The starting design was an antibody Fv modelled against a DUF3263 domain-containing protein from Actinomycetota. It sat across a mostly helical patch, with the VH loops making most of the contacts and VL helping out.

Target sequence: MELSKHDLAILELERSLWTEAGSKEAAIVSQLGLTVTRYYELLNVLIDRPDAERYDPMVVRRLRRIREQRRQSRQDILARASEELSQ

Starting design: VH: QVQLLESGGKLVKPGGSLRLSCAASGFTFSDAYMIWIRQAPGKGLEWISYISNKGGIKIYADSLMGRFTISRDNAKNSLYLQMNSLRTEDTAVYYCARDPLFVDPEVPELEEDNHWGQGTLVTVSS VL: DIVMTQSPLSLPVTPGEPASISCRSSQSLSSSSLGTVLEWYLQKPGQSPQLLIYLVSNRASGVPDRFSGSGSGTDFTLKISRVEAEDAGVYYCMQGVSRRDTFGGGTKVEIK

Co-folded model of the target and the binder:
Amino acid sequence: MELSKHDLAILELERSLWTEAGSKEAAIVSQLGLTVTRYYELLNVLIDRPDAERYDPMVVRRLRRIREQRRQSRQDILARASEELSQ
Amino acid sequence: QVQLLESGGKLVKPGGSLRLSCAASGFTFSDAYMIWIRQAPGKGLEWISYISNKGGIKIYADSLMGRFTISRDNAKNSLYLQMNSLRTEDTAVYYCARDPLFVDPEVPELEEDNHWGQGTLVTVSS
Amino acid sequence: DIVMTQSPLSLPVTPGEPASISCRSSQSLSSSSLGTVLEWYLQKPGQSPQLLIYLVSNRASGVPDRFSGSGSGTDFTLKISRVEAEDAGVYYCMQGVSRRDTFGGGTKVEIK
């Protein structure tokens, strides 16, 4: 199973350094023709694929780590909320 | 208005080389992904090559067997196809086109139409 | 590569009558995370191809509503509800799901 030209385009955009606020979002629209919401939906699925990791392990692993950090933050919030209710 | 103009097609002998050019205007060329498509006389369409907006990704049809190289010069708004080891089966009209890539219906743009150039004829004959 | 098979190869149509063109892929196009990147093009006599339909069923800008696309999986259809003289030409389907785009062999629509 090999990456499509669309998969490669998403990963190439992620390889860029985005330092100015809003510049990545503008590039997603102007370069790829995607809404920002749709872009991240596609990206989330893409980074779980083994062929994506083989293509660019540094980018894919970084993105997985960011996603895991966000999941842990949500779990911490829910854990604190549940603890407060039991008190 | 989007405009694409191919040039460089001519008669060449088998084994020869030829470079095609495509001049682009009416859109931000450096944002656009670009493709080459060819059509042999009386035959259907064949996608042959694709290049990313910055040139970092280049993909070719297997039928080319490594004989062609796509490239671009964003400062000149130009796309190129270097064709080597030409064969009679490479005889075709060659089109350049902007690849809209995703074409999300929720991202309407004034230049959404897929626009192809008029083509340039390459004839490979003894 | 994904093989795209069109039928019929030739389609003579009386003006005002409907037309239907079939496109079948060698493997499912609906498994793509990108959605189903299936497009229809028209090449009018002496002209470059022009996009009619993208993502199976969305009309490109300026395409009349008599053109409609449908399908899923491996089977796709382009319909023209009432063919006009200007609709003559060769219609191609194309998949963009894989790394390499592939076209169907074309369907020549002739106005009788």

Numbering runs sequentially along each chain. Antibody residues are marked VH or VL, and unmarked residues belong to the target. All structures, and all judgments of whether binding grew stronger, weakened or held, came from computation rather than experiment.

In CDR-H3, VH Phe102 nestled among His6, Ile10, Leu32, Leu34 and Leu42, with VH Leu101 alongside. Lys5 rested on VH Tyr50 and formed salt bridges with VH Asp99 and VL Asp101, while VL Arg99 paired with Glu2. VH Asp31 and VH Asn53 hydrogen-bonded to Ser30 and Gln31, respectively. Each step was built on and compared with the best design so far, the reference.

The first step put proline in place of VL Ser33, whose backbone hydrogen-bonded to Arg38 from CDR-L1. Predicted affinity rose, and this became the reference. The proline lay against Leu42, while Arg38 formed salt bridges with VH Asp104 and VH Glu106, and VH Asp104 gained a hydrogen bond to Thr35. The benefit may have come from this rearrangement as much as from the proline's own nonpolar contact.

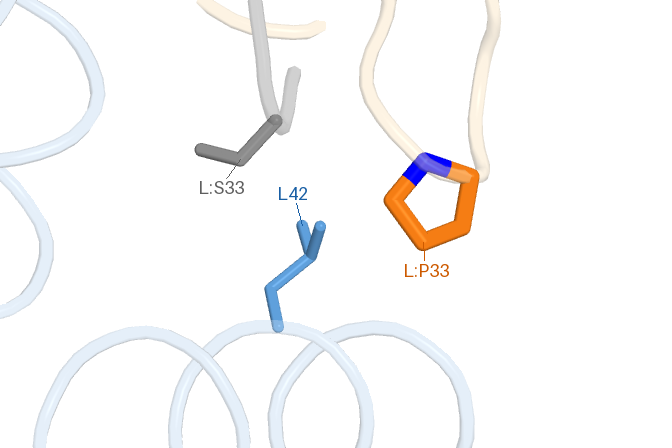
Proline (orange) in place of VL Ser33 (gray) near the target's Leu42 (blue), with the old binder laid onto the new pose. Here and below, any dashes link polar atoms that lie close in one sampled model; the discussion ignores those that don't recur across predictions.

Next came leucine in place of VH Val103, which only grazed Leu32 and Gly33. The replacement was predicted to be tolerated, without gain, so the reference stood. Leucine just brushed Gly33, and VH Arg98 picked up a hydrogen bond to the Ser30 backbone. With so little target within reach, an extra carbon probably had little to do.

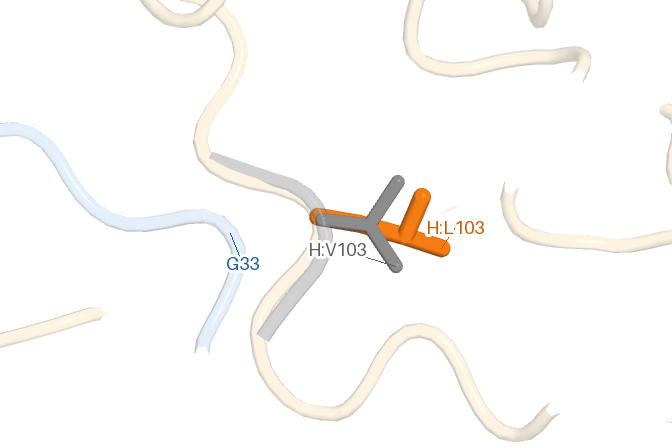
Leucine in place of VH Val103, shown with Gly33.

In CDR-H2, serine was tried in place of VH Lys54, which hydrogen-bonded to Ser16. This was expected to hurt, and lysine stayed. Serine made only faint contact with Glu12 and was presumably too short to span the gap to Ser16.

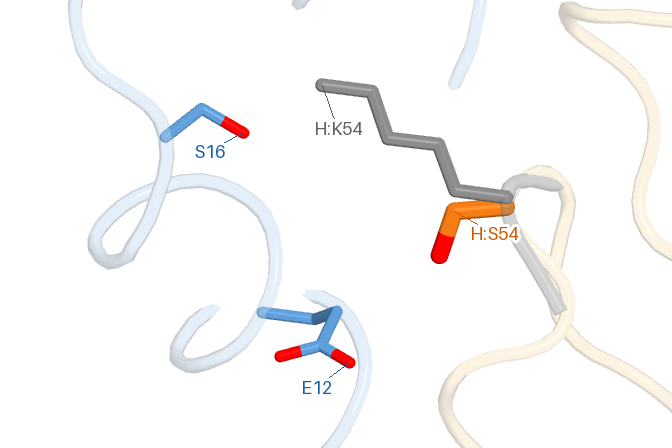
Serine in place of VH Lys54, shown with Glu12 and Ser16.

The fourth step put histidine in place of VH Phe102, which touched His6, Ile10, Leu32, Leu34 and Leu42 and shared a backbone hydrogen bond with Leu32. The calculation disfavored it. Histidine found no lasting contact, and VH Leu101 and VH Asp104 lost backbone hydrogen bonds, although VH Val103 now touched His6 and Leu34. A smaller, more polar ring seemed a poor match for this largely hydrophobic patch.

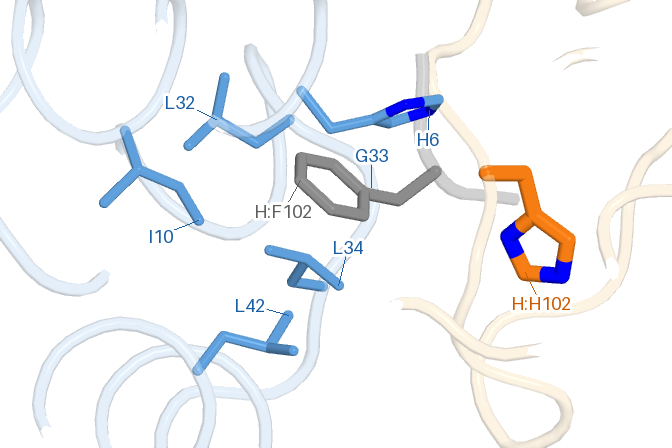
Histidine in place of VH Phe102, shown with His6, Ile10, Leu32, Gly33, Leu34 and Leu42.

Four replacements then came together: glycine in place of VH Val103, tyrosine in place of VH Val107, serine back in place of VL Pro33, and tyrosine in place of VL Val37. VH Val103 had skimmed the surface, VH Val107 had covered Gly33, Leu34 and Thr35, and the two VL residues had touched Leu42 and His6, respectively. Predicted affinity held about level, and the reference was kept. VH Tyr107 reached Val29, Leu34 and Thr35, VL Tyr37 stayed on His6, and VL Ser33 regained its bond to Arg38 as VH Asp104 lost its salt bridge. Gains and losses may have cancelled.

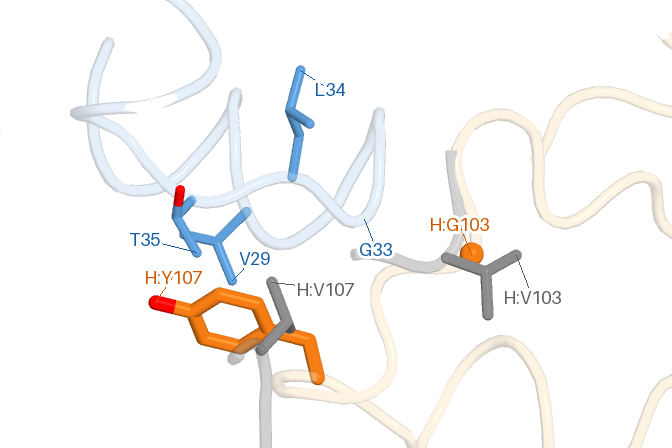
Tyrosine in place of VH Val107 and glycine in place of VH Val103, shown with Val29, Gly33, Leu34 and Thr35.

The sixth step put glutamate in place of VL Gly96, a CDR-L3 residue whose backbone hydrogen-bonded to His6. Predicted affinity fell sharply. The glutamate formed a salt bridge with Lys5, but the antibody shifted, gaining CDR-H2 contacts with Leu8, Glu12 and Arg15 while losing CDR-H1 contacts with Ala9, Ser30 and Gln31. The original pose probably had no room for this side chain, however suitable its charge.

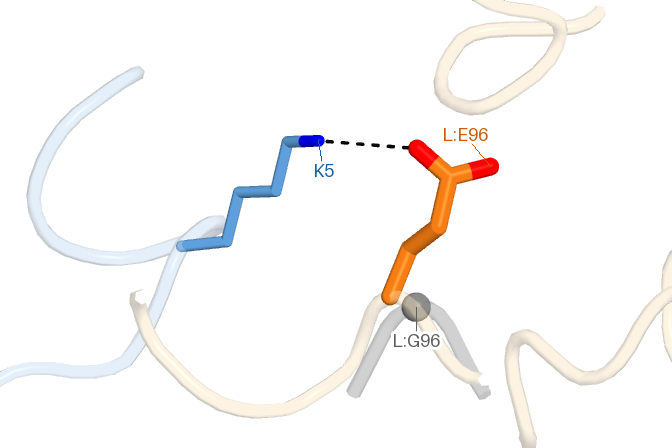
Glutamate in place of VL Gly96, shown with Lys5, with the old binder laid onto the new pose.

The following step combined valine in place of VH Ile57, methionine in place of VH Leu101, isoleucine in place of VH Val103, and proline in place of VH Val107. In the reference, VH Ile57 leaned on Leu8 and Glu12, and VH Leu101 touched Ala9 and Leu32 while its backbone bonded to His6. Both valines lay near Gly33, VH Val103 only loosely. The set was predicted to be very damaging. VH Val57 kept its partners and VH Ile103 remained marginal, but methionine retained only Leu32 and proline had no stable contact. VH Phe102 also lost Leu42. A disturbed CDR-H3 seemed the likely cause, though no single replacement could be blamed.

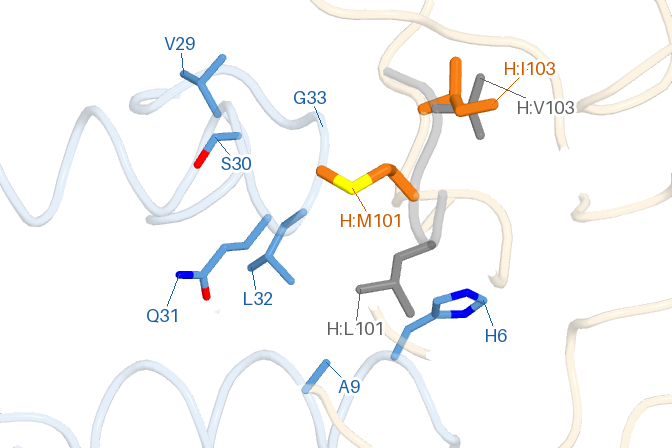
Methionine in place of VH Leu101 and isoleucine in place of VH Val103, shown with His6, Ala9 and Val29 through Gly33.

The eighth step brought glutamate in place of VH Asp99, histidine in place of VH Val107, valine in place of VL Leu34, and leucine in place of VL Val37. The aspartate had paired with Lys5, and VH Val107 had covered Gly33 through Thr35. VL Leu34 had touched the target's Leu34 and Arg38, and VL Val37 had touched His6. The calculation favored the combination, which became the reference.

VH Glu99 kept the salt bridge and also lay against Lys5, which gained contacts with VH Leu101 and the VL Gly96 backbone. VH His107 rested on Thr35, VL Val34 on His6 and Leu42, and VL Leu37 on His6. A closer fit around Lys5 and His6 may have outweighed the loss of CDR-H3 backbone bonds to Leu32 and Gly33, but the credit belonged to the group.

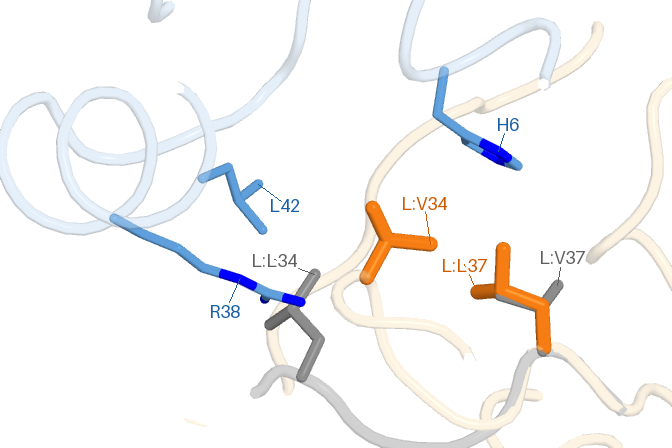
Valine in place of VL Leu34 and leucine in place of VL Val37, shown with His6, Arg38 and Leu42, with the old binder laid onto the new pose.

Glycine was then tried in place of VL Ser31, which had no consistent contact with the target. Predicted affinity was essentially unchanged, and serine was retained. Glycine made no lasting contact either. Lys5 lost its bonds to the VL Gly96 and VL Ser98 backbones and its close fit against VH Glu99, suggesting that these particular contacts were not decisive.

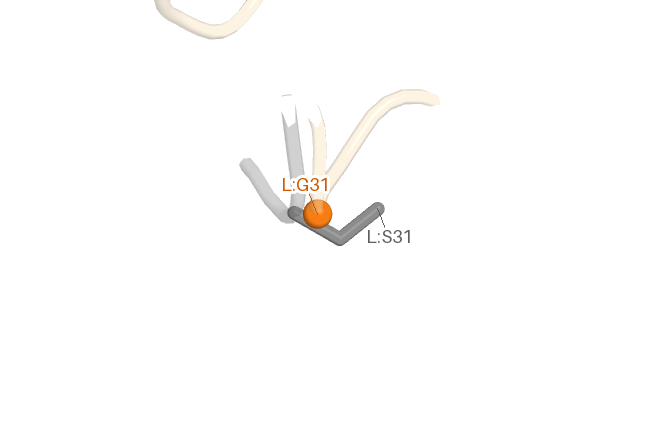
Glycine in place of VL Ser31, with no target residue near enough to draw.

The tenth step put tyrosine in place of VH Leu110, which lay over Gly33, Leu34 and Thr35. It was predicted to be tolerated, leaving the reference as it was. The tyrosine did not settle on the target, so the leucine's contacts with that loop probably contributed little.

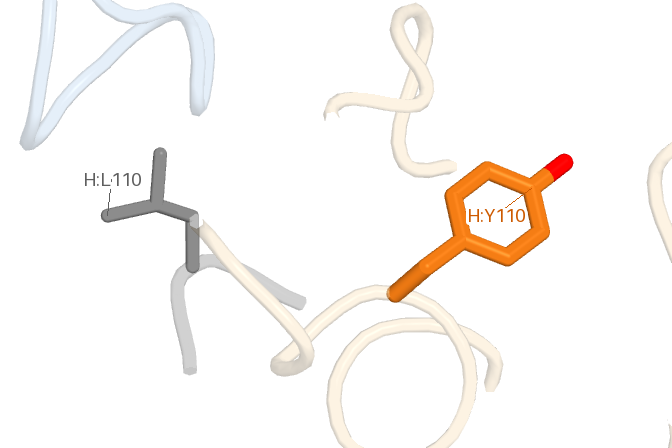
Tyrosine in place of VH Leu110, with the old binder laid onto the new pose and no target residue near enough to draw.

Next were leucine in place of both VH Tyr33 and VH Ile59, isoleucine in place of VH Phe102, and valine in place of VL Pro33. The tyrosine had touched Ala9 and Leu32, and the phenylalanine had filled its hydrophobic patch. VH Ile59 only brushed Lys5, as VL Pro33 by now did Leu42. These replacements were expected to hurt badly. VH Ile102 kept His6, Leu32 and Leu34 and made a backbone bond to Leu32, but missed Ile10 and Leu42. The other new residues made only glancing contact, and VH Leu101 came away from Lys5 and His6. Losing two broad aromatic rings was a plausible cause, though this step isolated neither.

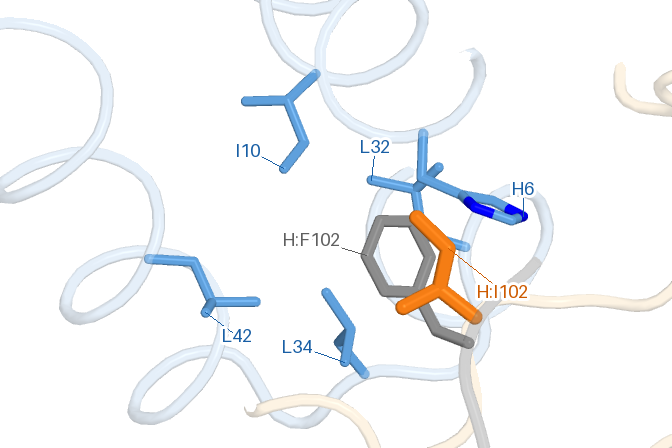
Isoleucine in place of VH Phe102, shown with His6, Ile10, Leu32, Leu34 and Leu42.

The twelfth step put asparagine in place of VH Tyr33, tyrosine in place of VH Leu101, alanine in place of VL Pro33, and glutamate in place of VL Asp101. In that order, the old residues had touched Ala9 and Leu32, held Lys5 and His6, grazed Leu42, and formed a salt bridge with Lys5. The calculation strongly disfavored the result. No reliable pose emerged, so there were no new contacts to explain the loss.

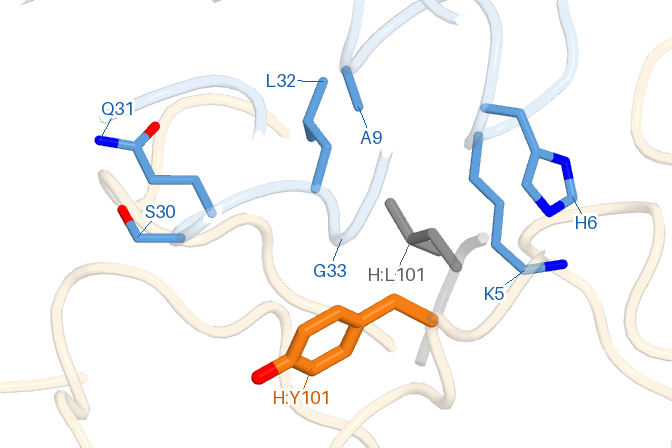
Tyrosine in place of VH Leu101, laid onto the reference pose and shown with Lys5, His6, Ala9 and Ser30 through Gly33.

Then came asparagine in place of VL Gly35, a CDR-L1 residue without a regular partner on the target. Predicted affinity dropped steeply. Asparagine found no partner either, yet VH Phe102 lost Leu42 and VH His107 lost Thr35. Direct contacts did not explain this. Glycine permits backbone shapes and close approaches that are harder for other residues, and the loop may have depended on that.

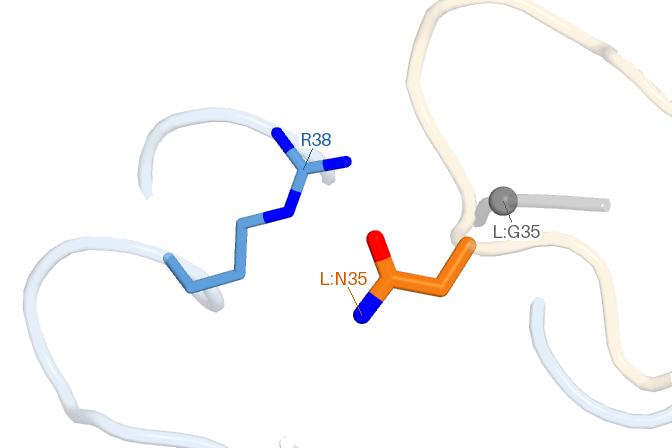
Asparagine in place of VL Gly35, shown with Arg38.

The fourteenth step combined phenylalanine in place of VH Tyr50, tryptophan in place of VH Asn53, aspartate back in place of VH Glu99, and isoleucine in place of VH Leu101. The asparagine had hydrogen-bonded to Gln31, and the others had flanked Lys5, with the leucine also on His6. The set was predicted to be severely damaging. Phenylalanine and isoleucine preserved the old contacts, and aspartate kept just the salt bridge. Tryptophan lay against Gln31 without the hydrogen bond, and VH Asp31 switched its bond from Ser30 to Gln31. Crowding near Gln31 was one possibility, but the contacts did not clearly account for so large a loss.

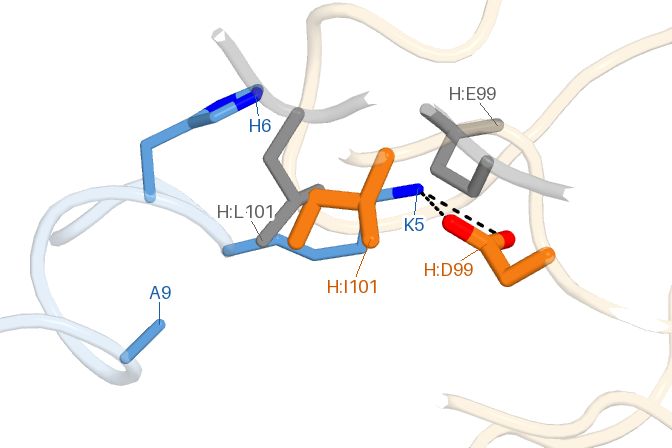
Isoleucine in place of VH Leu101 and aspartate in place of VH Glu99, shown with Lys5, His6 and Ala9.

Another step put tyrosine in place of each of VH Asp31, VH Asp104 and VL Arg99, and isoleucine in place of VL Val34. VH Asp31 had engaged Ser30 and Gln31, while VH Asp104 no longer had a steady partner. The arginine had held Glu2 and the Leu3 backbone, and the valine had touched His6 and Leu42. Predicted affinity fell a long way, and the antibody could not be placed with confidence. Tyrosine cannot form the salt bridge to Glu2, which may have been part of the cause.

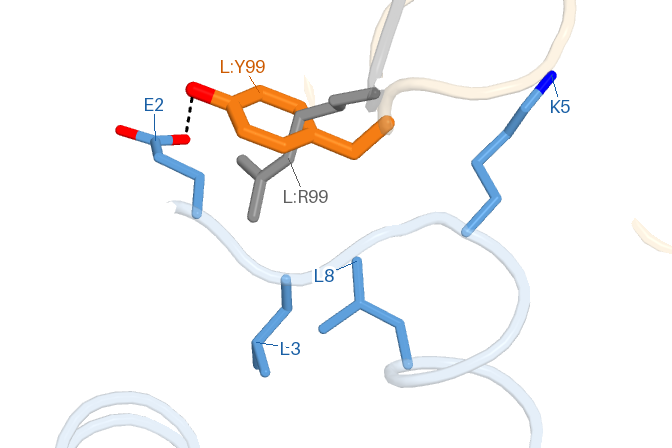
Tyrosine in place of VL Arg99, shown with Glu2, Leu3, Lys5 and Leu8.

The sixteenth step brought arginine in place of VH Ile57, threonine in place of VH Phe102, glutamine in place of VL Gly35, and methionine in place of VL Val97. The isoleucine had rested on Leu8 and Glu12, and the phenylalanine on the hydrophobic patch. The glycine had no regular contact, and the valine skimmed Ser4 and His6. This was expected to hurt greatly, and it gave no trustworthy pose. Single replacements at VH Phe102 and VL Gly35 had already been disfavored, making those positions reasonable suspects.

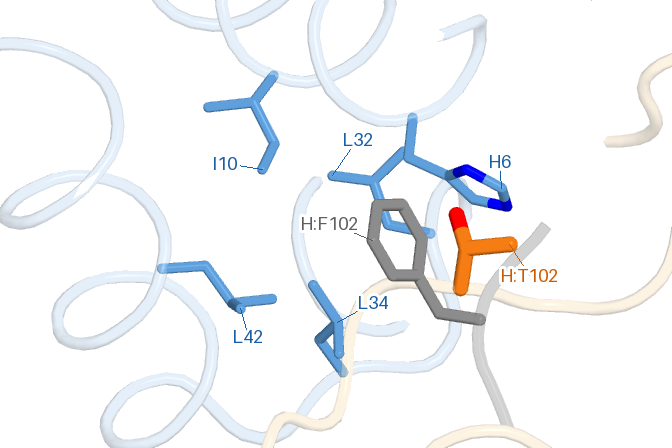
Threonine in place of VH Phe102, laid onto the reference pose and shown with His6, Ile10, Leu32, Leu34 and Leu42.

The best design overall was the reference from the eighth step, carrying VL Pro33 from the first step together with VH Glu99, VH His107, VL Val34 and VL Leu37. Its predicted binding was far better than that of the starting design, and its interface was modelled with moderate confidence.

Final design: VH: QVQLLESGGKLVKPGGSLRLSCAASGFTFSDAYMIWIRQAPGKGLEWISYISNKGGIKIYADSLMGRFTISRDNAKNSLYLQMNSLRTEDTAVYYCAREPLFVDPEHPELEEDNHWGQGTLVTVSS VL: DIVMTQSPLSLPVTPGEPASISCRSSQSLSSSPVGTLLEWYLQKPGQSPQLLIYLVSNRASGVPDRFSGSGSGTDFTLKISRVEAEDAGVYYCMQGVSRRDTFGGGTKVEIK

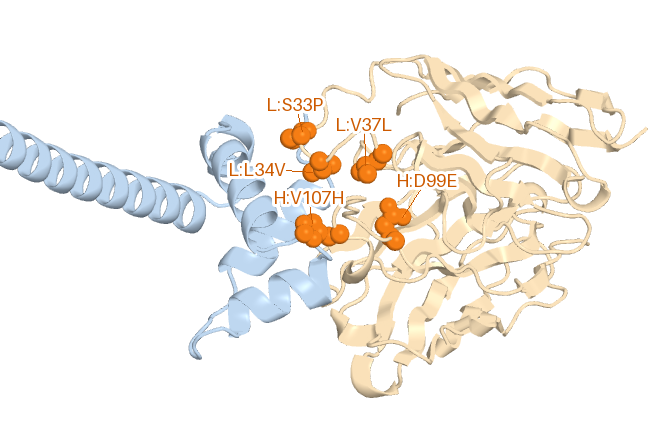
The final complex, with the target in pale blue, the binder in pale orange and side chains that differ from the start as orange spheres.

For this target, the predictions favored a large nonpolar ring, VH Phe102, on the patch formed by His6, Ile10, Leu32, Leu34 and Leu42. They favored enclosing Lys5 with the acids VH Glu99 and VL Asp101, backed by VH Tyr50 and VH Leu101, and meeting His6 with nonpolar side chains at VL positions 34 and 37. Around that core, the long VH Lys54 was preferred to serine for reaching Ser16, and VL Pro33 helped when introduced alone. The best design also kept aromatic VH Tyr33 on Ala9 and Leu32, polar VH Asp31 and VH Asn53 at Ser30 and Gln31, and positive VL Arg99 at Glu2, though these were only ever replaced in groups.

VH positions 103 and 110 and VL position 31 each accepted a change with little predicted effect. The calculations argued against a smaller or more polar residue at VH Phe102, and against the larger residues tried at VL Gly35 and VL Gly96, where even a new salt bridge did not make up for a disturbed pose.